The target was the medium/long-chain acyl-CoA thioesterase YigI from Pseudomonadota.

Target sequence: MSLSPIQVSQGFNLMLGVQLLDWTAQGVTGQMRLRADMLNSAGIAHGGVYCSLLDFACGVAGCHAPEGEPRKFCVTLSLNTNFIASAVEGDLLTVRARRVGGGSRLFFAEAEIHNEDGALLAKGSGAFRHISPRNQDMRG

Starting antibody Fv, with the heavy chain (HC) and light chain (LC) each numbered sequentially: VH: EVQLQQSGAELVKPGASVKLSCTASGFDFTSYAIHWVKQRPEQGLEWIGRIVPANGDARYDPKFQGKATITADTSSNSAYLQVSSLTSEDTAVYYCARRPDSSRALLYWGQGTSVTVSS VL: DIQMTQTTSSLSASLGDRVTISCRASQDISTNLNWYQQKPDGTVKLLIYYASRLQSGVPSRFSGSGSGTDYSLTISNLEQEDVATYFCQQSGDTIWTFGGGTKLEIK

Here is the predicted structure of the unmutated complex.
């Protein structure tokens, strides 16, 4: 059983409102509109919003399961983020991530965020640990 | 200083095509979309579309789909608007424009290119 | 496409007047609304962005307001140099659209 990470996300990831556009073994593309409650005191995107998008996309990229296979899950072990350019309220942010290494227990992923103009806003890389699905209830 | 320099006025015949240029300077061309805006004589402004120069992705108002083609050349820092199958409805001034970092508005405008379609 | 309507196509006012130009969107655009001035020579200038924020270098007699679908531009203490056509424009969608314009004249 395969579910979109957004559809099974609760709390914080659901609040972000990232829409998945493409999710394959080669990577993931998501989009999110920057809202007023995502700004810092200077009126531009909060760095934590960038971190949250990068973390989500990296994890999703390494947890791809082909249609009909059990859902995969992971937890973040580390995330390194570079903040490159600002975004303003109303901007449509596109995050792209891919798995870059690892094995059955751990994986590494990279992601980038661009605005509608093609400008690079942020880059991230991280390490993630696969977690076991619940026993044989193919919830996911 | 951000500048958008547009090509000169065009006098063209019905049924032909015209290709207008917009050359950018003073900023990283690959980091900003270039927008195109049409204004017919004594009429309002109409957004045609925009191009993302970094990947060539163009987006159009549906009413210009098939009429307008927007392209970009990163080696010359130039965006182009081609208008095909010209009729009198295409007689207009065409502007290129770019947003600033601080808003989703068009702050930087080219000087405009006048296109006259005459029989 | 989101339709932007400026119901007043032309407006006459006297020097020193306060004038208000209205703009309505066909759907909620969440204050993603900009105002432009086009002088008779064709020059286009950004005045207001995000419904109410004044662009740098624009005189403070210009102000913007509104939310949802209804927006307005106000010019206080009208000056001769304010003779122009004023356009609203939404950028809350992937397709951007302009209003039809309101031509302001001094009588």
């Amino acid at each position: 059983m395969s579910l979109s990470p957004i559809q099974v996300s609760q709390g914080f990831n659901l609040m972000l409102g990232v829409q998945l556009l493409d999710w394959t073994a080669q990577g993931v593309t998501g989009q999110m509109r920057l809202r007023a409650d995502m700004l810092n005191s200077a009126g531009i995107a909060h760095g934590g919003v960038y971190c949250s998008l990068l973390d989500f996309a990296c994890g999703v990229a390494g947890c791809h399961a082909p249609e009909g296979e059990p859902r995969k899950f992971c937890v973040t072990l580390s995330l390194n983020t570079n903040f490159i350019a600002s975004a303003v309220e109303g901007d449509l942010l596109t995050v792209r991530a891919r798995r870059v290494g690892g094995g059955s227990r751990l994986f590494f992923a990279e992601a980038e965020i661009h605005n509608e103009d093609g400008a690079l806003l942020a880059k991230g890389s991280g390490a993630f640990r696969h977690i076991s699905p619940r026993n044989q209830d193919m919830r996911g | 200083e951000v500048q958008l320099q547009q090509s000169g006025a065009e006098l063209v015949k019905p049924g032909a095509s015209v290709k207008l240029s917009c050359t950018a300077s003073g900023f990283d061309f690959t980091s900003y979309a270039i927008h195109w805006v049409k204004q017919r004589p004594e009429q309002g402004l109409e957004w045609i579309g925009r191009i993302v120069p970094a990947n060539g992705d163009a987006r159009y108002d549906p009413k210009f789909q098939g009429k307008a083609t927007i392209t970009a050349d990163t080696s010359s820092n130039s965006a182009y608007l081609q208008v095909s199958s010209l009729t009198s409805e295409d007689t207009a001034v065409y502007y290129c424009a770019r947003r600033p970092d601080s808003s989703r508005a068009l702050l930087y405008w080219g000087q405009g290119t006048s296109v006259t379609v005459s029989s | 496409d989101i339709q932007m309507t400026q119901t007043t196509s032309s407006l006459s006012a006297s020097l020193g007047d306060r004038v208000t130009i209205s703009c309505r969107a066909s759907q909620d655009i969440s204050t993603n609304l900009n105002w432009y001035q086009q002088k008779p020579d064709g020059t286009v200038k950004l005045l207001i962005y995000y419904a109410s924020r004044l662009q740098s270098g624009v005189p403070s007699r210009f102000s913007g307001s509104g939310s949802g679908t209804d927006y307005s531009l106000t010019i206080s203490n009208l000056e001769q140099e304010d003779v122009a056509t004023y356009f609203c424009q939404q950028s809350g969608d992937t397709i951007w659209t302009f209003g039809g314009g309101t031509k302001l004249e001094i009588k």

All structures and binding outcomes described here were predicted computationally, and none was measured.

Our calculations indicated that HC T30N + HC R104K disfavored complex formation relative to the starting design. In CDR-H3, R104 had formed salt bridges with target D91 and E116, hydrogen bonded to the G90 backbone and packed against G90 and D91, despite the like charge of target R33 nearby. HC T30 had only grazed target D117 and G118. The variant could not be placed reliably. Lysine keeps the charge but lacks arginine's broad guanidinium group, which may have been needed to reach several partners at once.

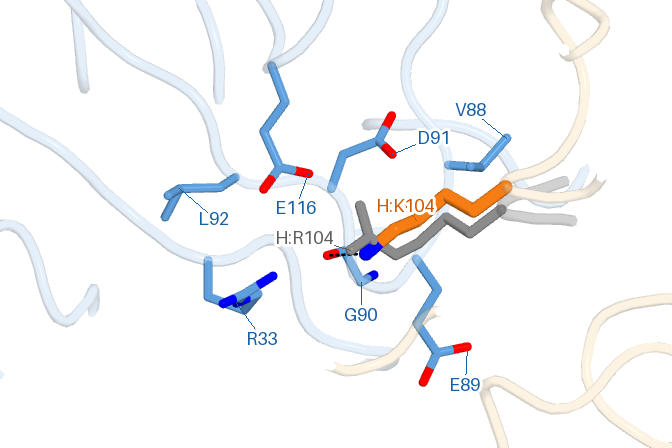
HC R104K near target G90, D91 and E116, with the old side chain gray, the new one orange and target residues blue. These views use one predicted model apiece and draw its polar contacts as dashes; the description keeps to bonds found in a majority of the models.

The HC S31P + HC S102D variant was built from the running best, still the starting design, and was predicted to be much the weaker binder. S31 in CDR-H1 had packed against target A119, while S102 in CDR-H3 had skimmed target V88. No dependable complex emerged. Proline may have distorted its loop, or aspartate may have been repelled by this acidic surface.

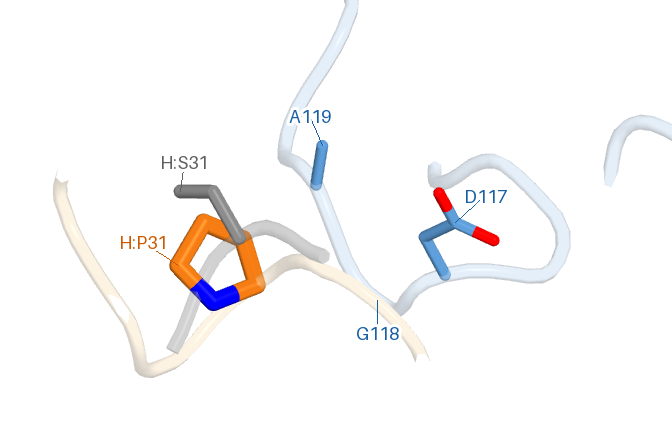
HC S31P near target D117, G118 and A119, superimposed on the earlier design's pose.

After HC A33F + HC R50Y, the predicted affinity was far lower. HC A33 had rested against target D117, and R50 in CDR-H2 had lain at the edge of target E116. The variant's orientation was uncertain, but a phenyl ring could have crowded D117, and tyrosine removed a positive charge from beside an acidic loop.

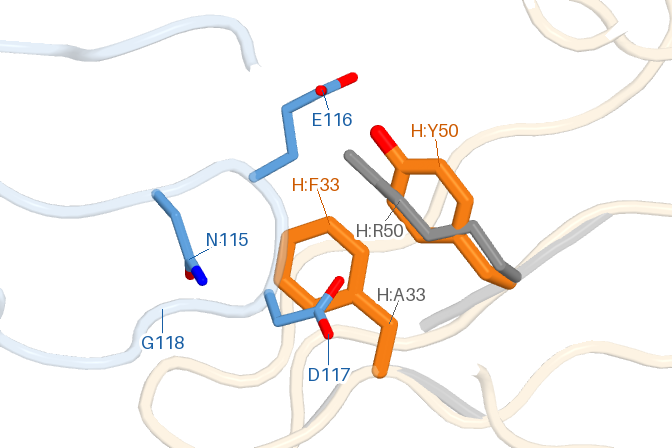
HC A33F + HC R50Y near target E116 and D117, superimposed on the earlier design's pose.

Of the running best and the HC A33L + HC S103G variant, the better predicted binder was the running best, by a wide margin. Again no reliable arrangement was found. Leucine may also have been too bulky for the place where alanine met target D117, although glycine could have loosened CDR-H3, where S103 had brushed target V88.

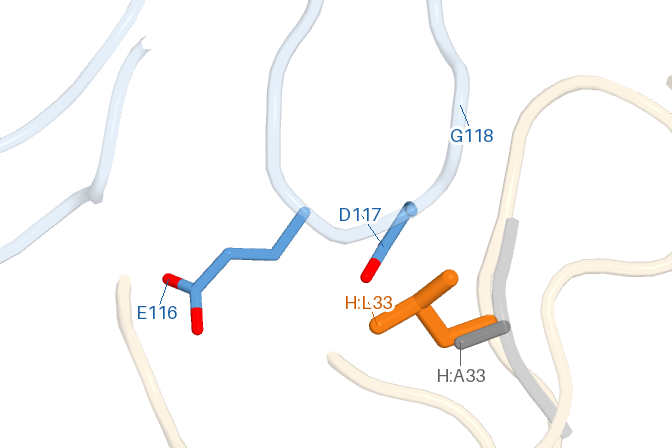
HC A33L near target E116, D117 and G118, superimposed on the earlier design's pose.

The modelled complex bearing HC A33K + HC S102W was likely much looser than that of the running best. Lysine might have complemented target D117, yet the binder found no well-defined position. Space may have mattered more than charge at HC 33, though the large tryptophan introduced near target V88 could equally have interfered.

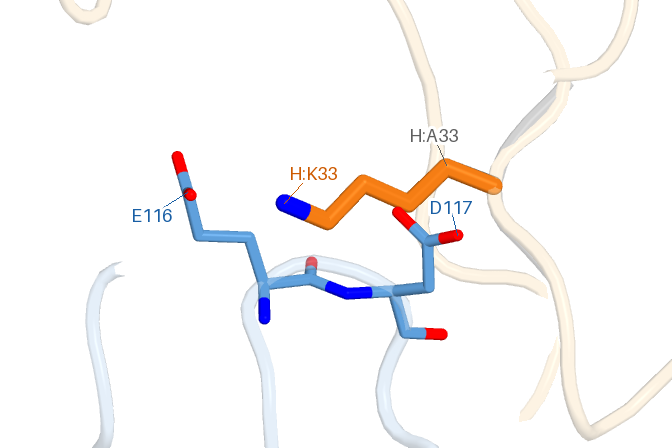
HC A33K near target E116 and D117, superimposed on the earlier design's pose.

According to the model, HC Y32V + LC Y50V likely diminished binding. Y50 in CDR-L2 had packed against target E89 and hydrogen bonded to it, whereas the shorter, nonpolar valine kept no lasting contact. HC V32 remained as marginal to target D117 as tyrosine had been. HC R99 exchanged its packing on D117 for a salt bridge, which apparently did not make up for the loss at E89.

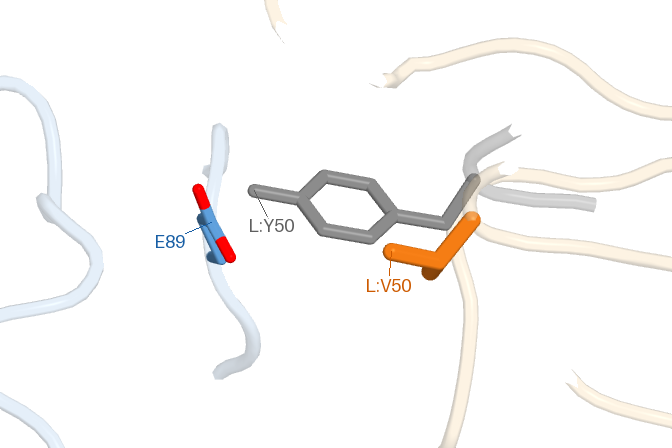
LC Y50V beside target E89.

The calculations indicated that HC Y32N + HC R104T strongly disfavored complex formation. The variant had no trustworthy placement on the target. Threonine is short and neutral and could not have reproduced the salt bridges to target D91 and E116. That seemed a likelier cause than the change at HC Y32, which had scarcely reached target D117.

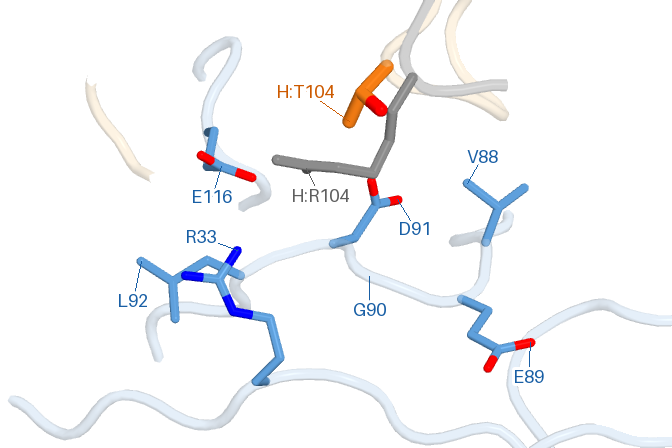
HC R104T near target G90, D91 and E116, superimposed on the earlier design's pose.

Built from the running best, the HC R99H + LC Y50K variant was expected to bind far more weakly. R99 in CDR-H3 had formed a salt bridge with target D91 and packed against D117, and histidine is shorter and mostly uncharged. Lysine offered a positive charge to target E89 but gave up the tyrosine ring. The complex was too uncertain to show which loss mattered more.

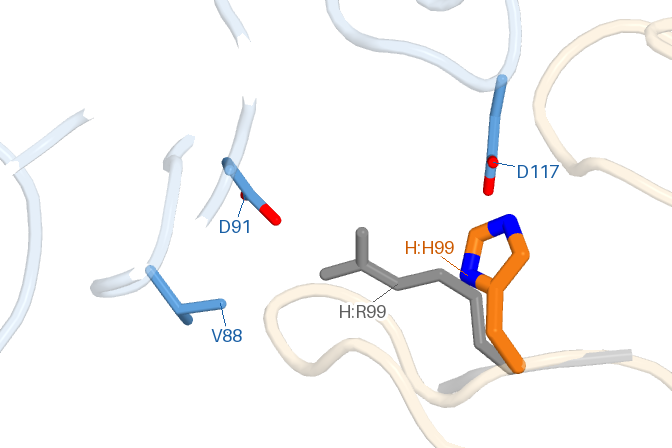
HC R99H near target V88, D91 and D117, superimposed on the earlier design's pose.

After HC V52A + LC T94D, the predicted affinity was higher, and this variant became the running best. T94 in CDR-L3 had made no persistent contact, but aspartate formed a salt bridge with target R33, a basic residue at an otherwise largely acidic site. In CDR-H2, A52 still packed against target D117. HC R50 gained a hydrogen bond to the target E116 backbone, while HC R99 stopped packing on D117. The new charge pair and a closer fit of CDR-H2 could both have contributed.

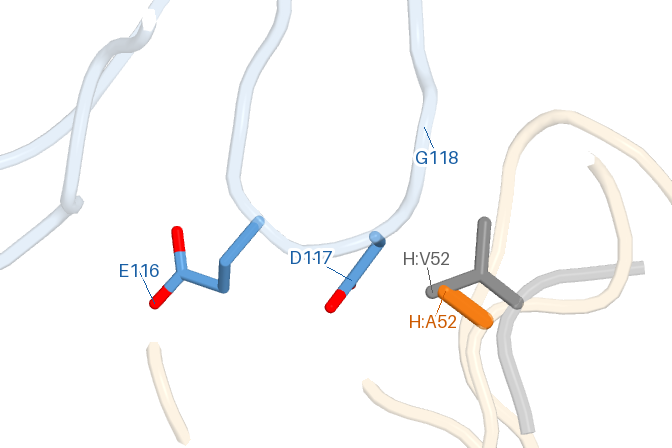
HC V52A near target E116, D117 and G118.

Between the new running best and the HC A33H + HC R99Y variant, the predictions heavily favored the running best. The variant could not be positioned with confidence. It enlarged the side chain facing target D117 and removed the charge paired with target D91, and either change might have been enough.

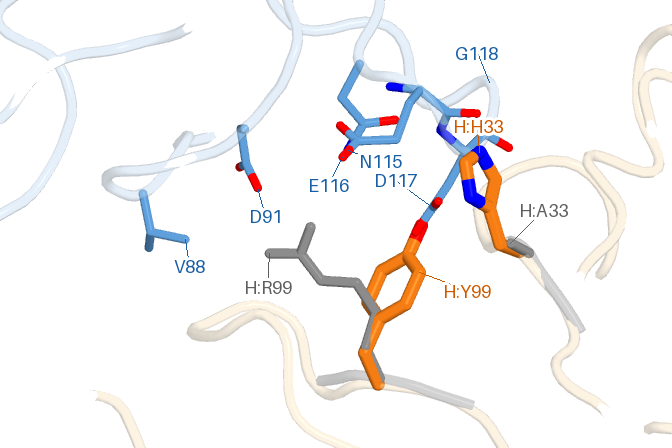
HC A33H + HC R99Y near target D91, E116 and D117, superimposed on the earlier design's pose.

With HC D101E + LC N32L, the modelled complex was likely tighter than with the running best, and both mutations were carried forward. N32 in CDR-L1 had hardly met target E89, whereas leucine packed against E89 and G90. Glycine leaves its backbone exposed, which may have suited a nonpolar neighbor. HC E101, like the aspartate before it, only grazed target V88. Elsewhere, the HC A33 backbone gained a hydrogen bond to target D117, and HC S31 lost its packing on target A119.

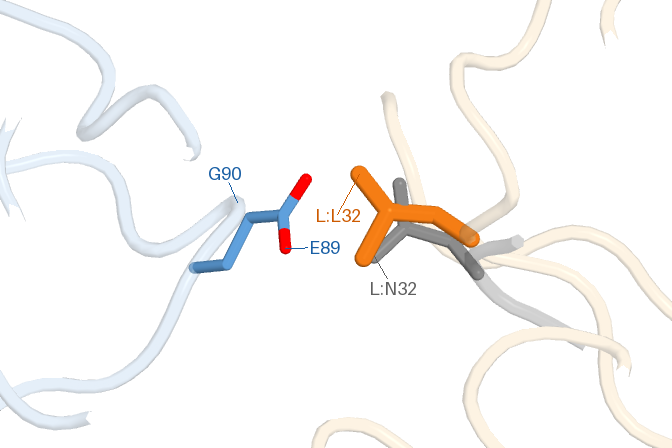
LC N32L beside target E89 and G90.

The model suggested that HC S103N + HC R104Y greatly diminished binding. Tyrosine packed against target G90, D91 and E116 and hydrogen bonded to D91 and D117, but could form no salt bridges. HC N103 stayed on the fringe of target V88 and E89. The binder shifted, so that HC R99 paired with target D117 instead of D91, and LC L32 moved from target G90 to R33. LC D94 lost its salt bridge to R33, while LC R53 gained one to target E89. The new contacts apparently could not replace the original charge network.

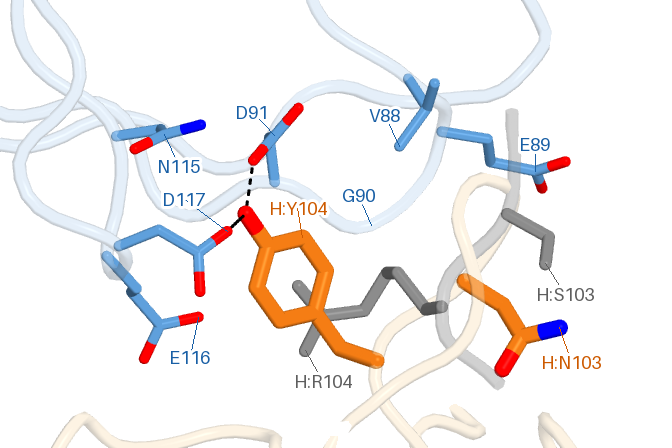
HC S103N + HC R104Y near target E89, G90, D91, E116 and D117.

Our calculations indicated that HC S31R + LC D93S favored complex formation, making this variant the running best. HC S31 had by then been only loosely near target D117 and A119. The longer arginine packed against A119 and hydrogen bonded to the target L120 backbone. LC 93 remained peripheral to target R33 with either residue, so the arginine was the more plausible source of the gain.

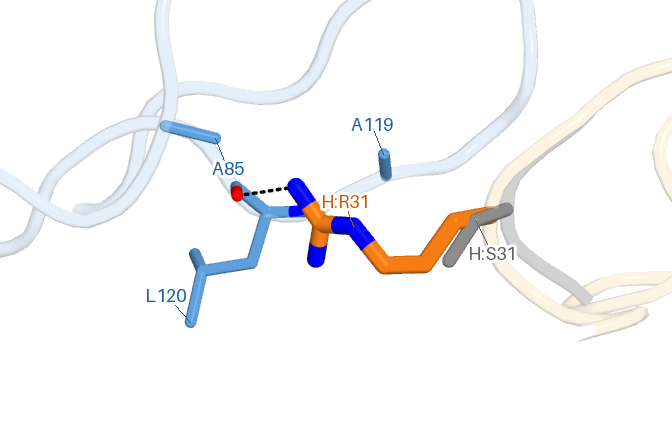
HC S31R near target A85, A119 and L120.

The HC Y32F + HC R104N variant, built from this running best, was predicted to be a far weaker binder. Asparagine hydrogen bonded to target D91 but retained none of the arginine's salt bridges or packing, and HC F32 stayed marginal to target D117. HC R99 again left target D91 for D117, and HC R31 lost hold of target A119 and L120, although the LC G92 backbone gained a hydrogen bond to target R33. These changes suggested that HC R104 helped to position its neighbors as well.

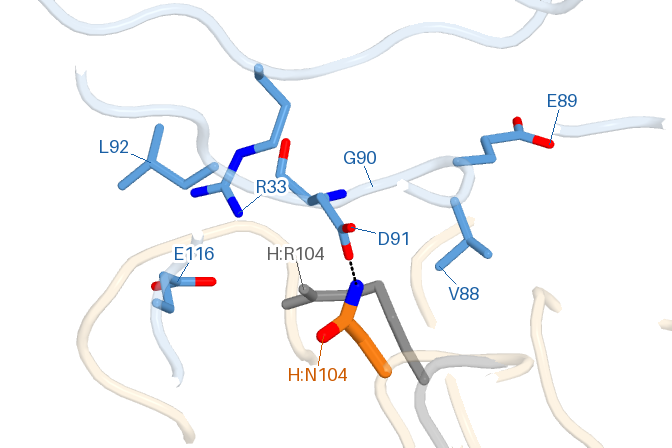
HC R104N near target G90, D91 and E116.

After HC R31H + LC G92Y, the computed affinity was lower. In CDR-L3, where glycine had scarcely met target R33, tyrosine packed against it and hydrogen bonded to it through the backbone. Histidine, however, only skimmed target D117 and A119 and lost the bond to the L120 backbone. The loss in CDR-H1 seemed to outweigh the added light-chain contact.

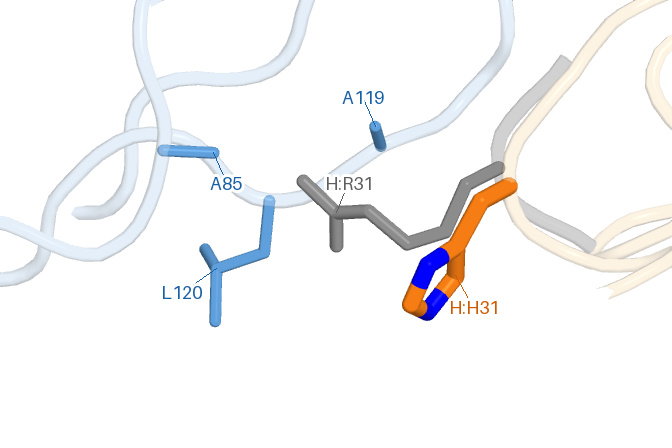
HC R31H near target A85, A119 and L120.

Of the running best and the HC R31G + HC R99M variant, the running best was by far the better predicted binder. Glycine removed the side chain that reached target A119 and L120. Methionine kept much of arginine's length but none of the charge that paired with target D91. No credible complex was obtained, so the effects could not be separated.

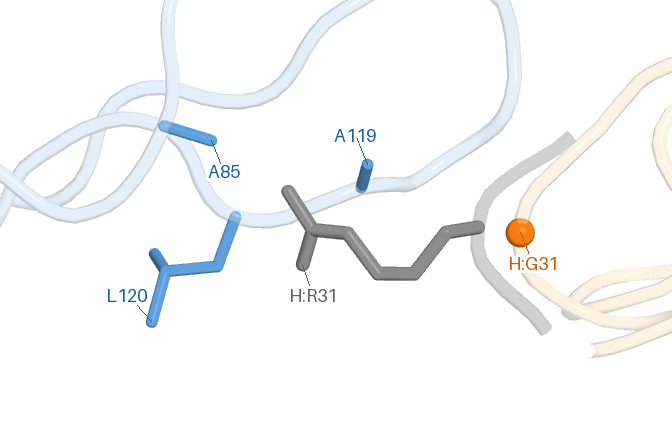
HC R31G near target A85, A119 and L120, superimposed on the earlier design's pose.

The best design overall therefore carried HC S31R + HC V52A + HC D101E + LC N32L + LC D93S + LC T94D. It was predicted to bind far better than the starting design, and its interface was modelled with confidence.

Final sequence: VH: EVQLQQSGAELVKPGASVKLSCTASGFDFTRYAIHWVKQRPEQGLEWIGRIAPANGDARYDPKFQGKATITADTSSNSAYLQVSSLTSEDTAVYYCARRPESSRALLYWGQGTSVTVSS VL: DIQMTQTTSSLSASLGDRVTISCRASQDISTLLNWYQQKPDGTVKLLIYYASRLQSGVPSRFSGSGSGTDYSLTISNLEQEDVATYFCQQSGSDIWTFGGGTKLEIK

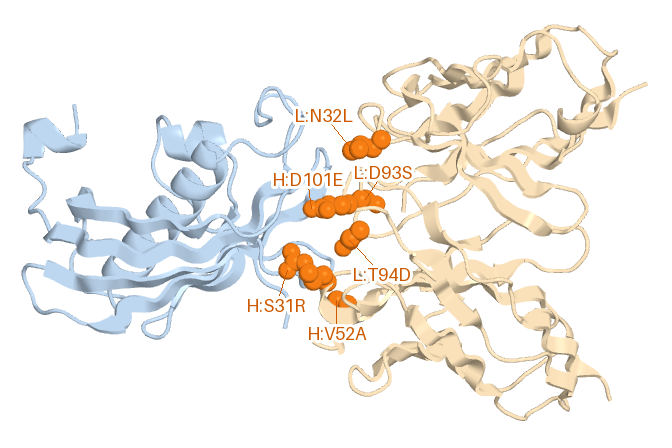
The whole final complex, with the target pale blue, the binder pale orange and side chains that differ from the start as orange spheres.

Against this target, the predictions favored arginine at HC 99 to pair with D91 on a target strand, and at HC 104 to engage target D91, E116 and the G90 backbone. Along the target loop from E116 to L120, they favored alanines at HC 33 and HC 52 against D117, with arginines at HC 50 and HC 31 reaching the backbones of E116 and L120. On the light chain, they favored tyrosine at LC 50 against target E89 and leucine at LC 32 over target G90. An aspartate at LC 94 accompanied a predicted gain, though its salt bridge to target R33 was not evident in the final model, where HC E101 hydrogen bonded to target S86.

Because mutations came in pairs, these preferences remained inferences. The predictions argued most consistently against enlarging HC A33, replacing HC R99, or replacing HC R104, even with lysine. They also disfavored variants that gave up LC Y50 or HC R31, even when new contacts appeared elsewhere.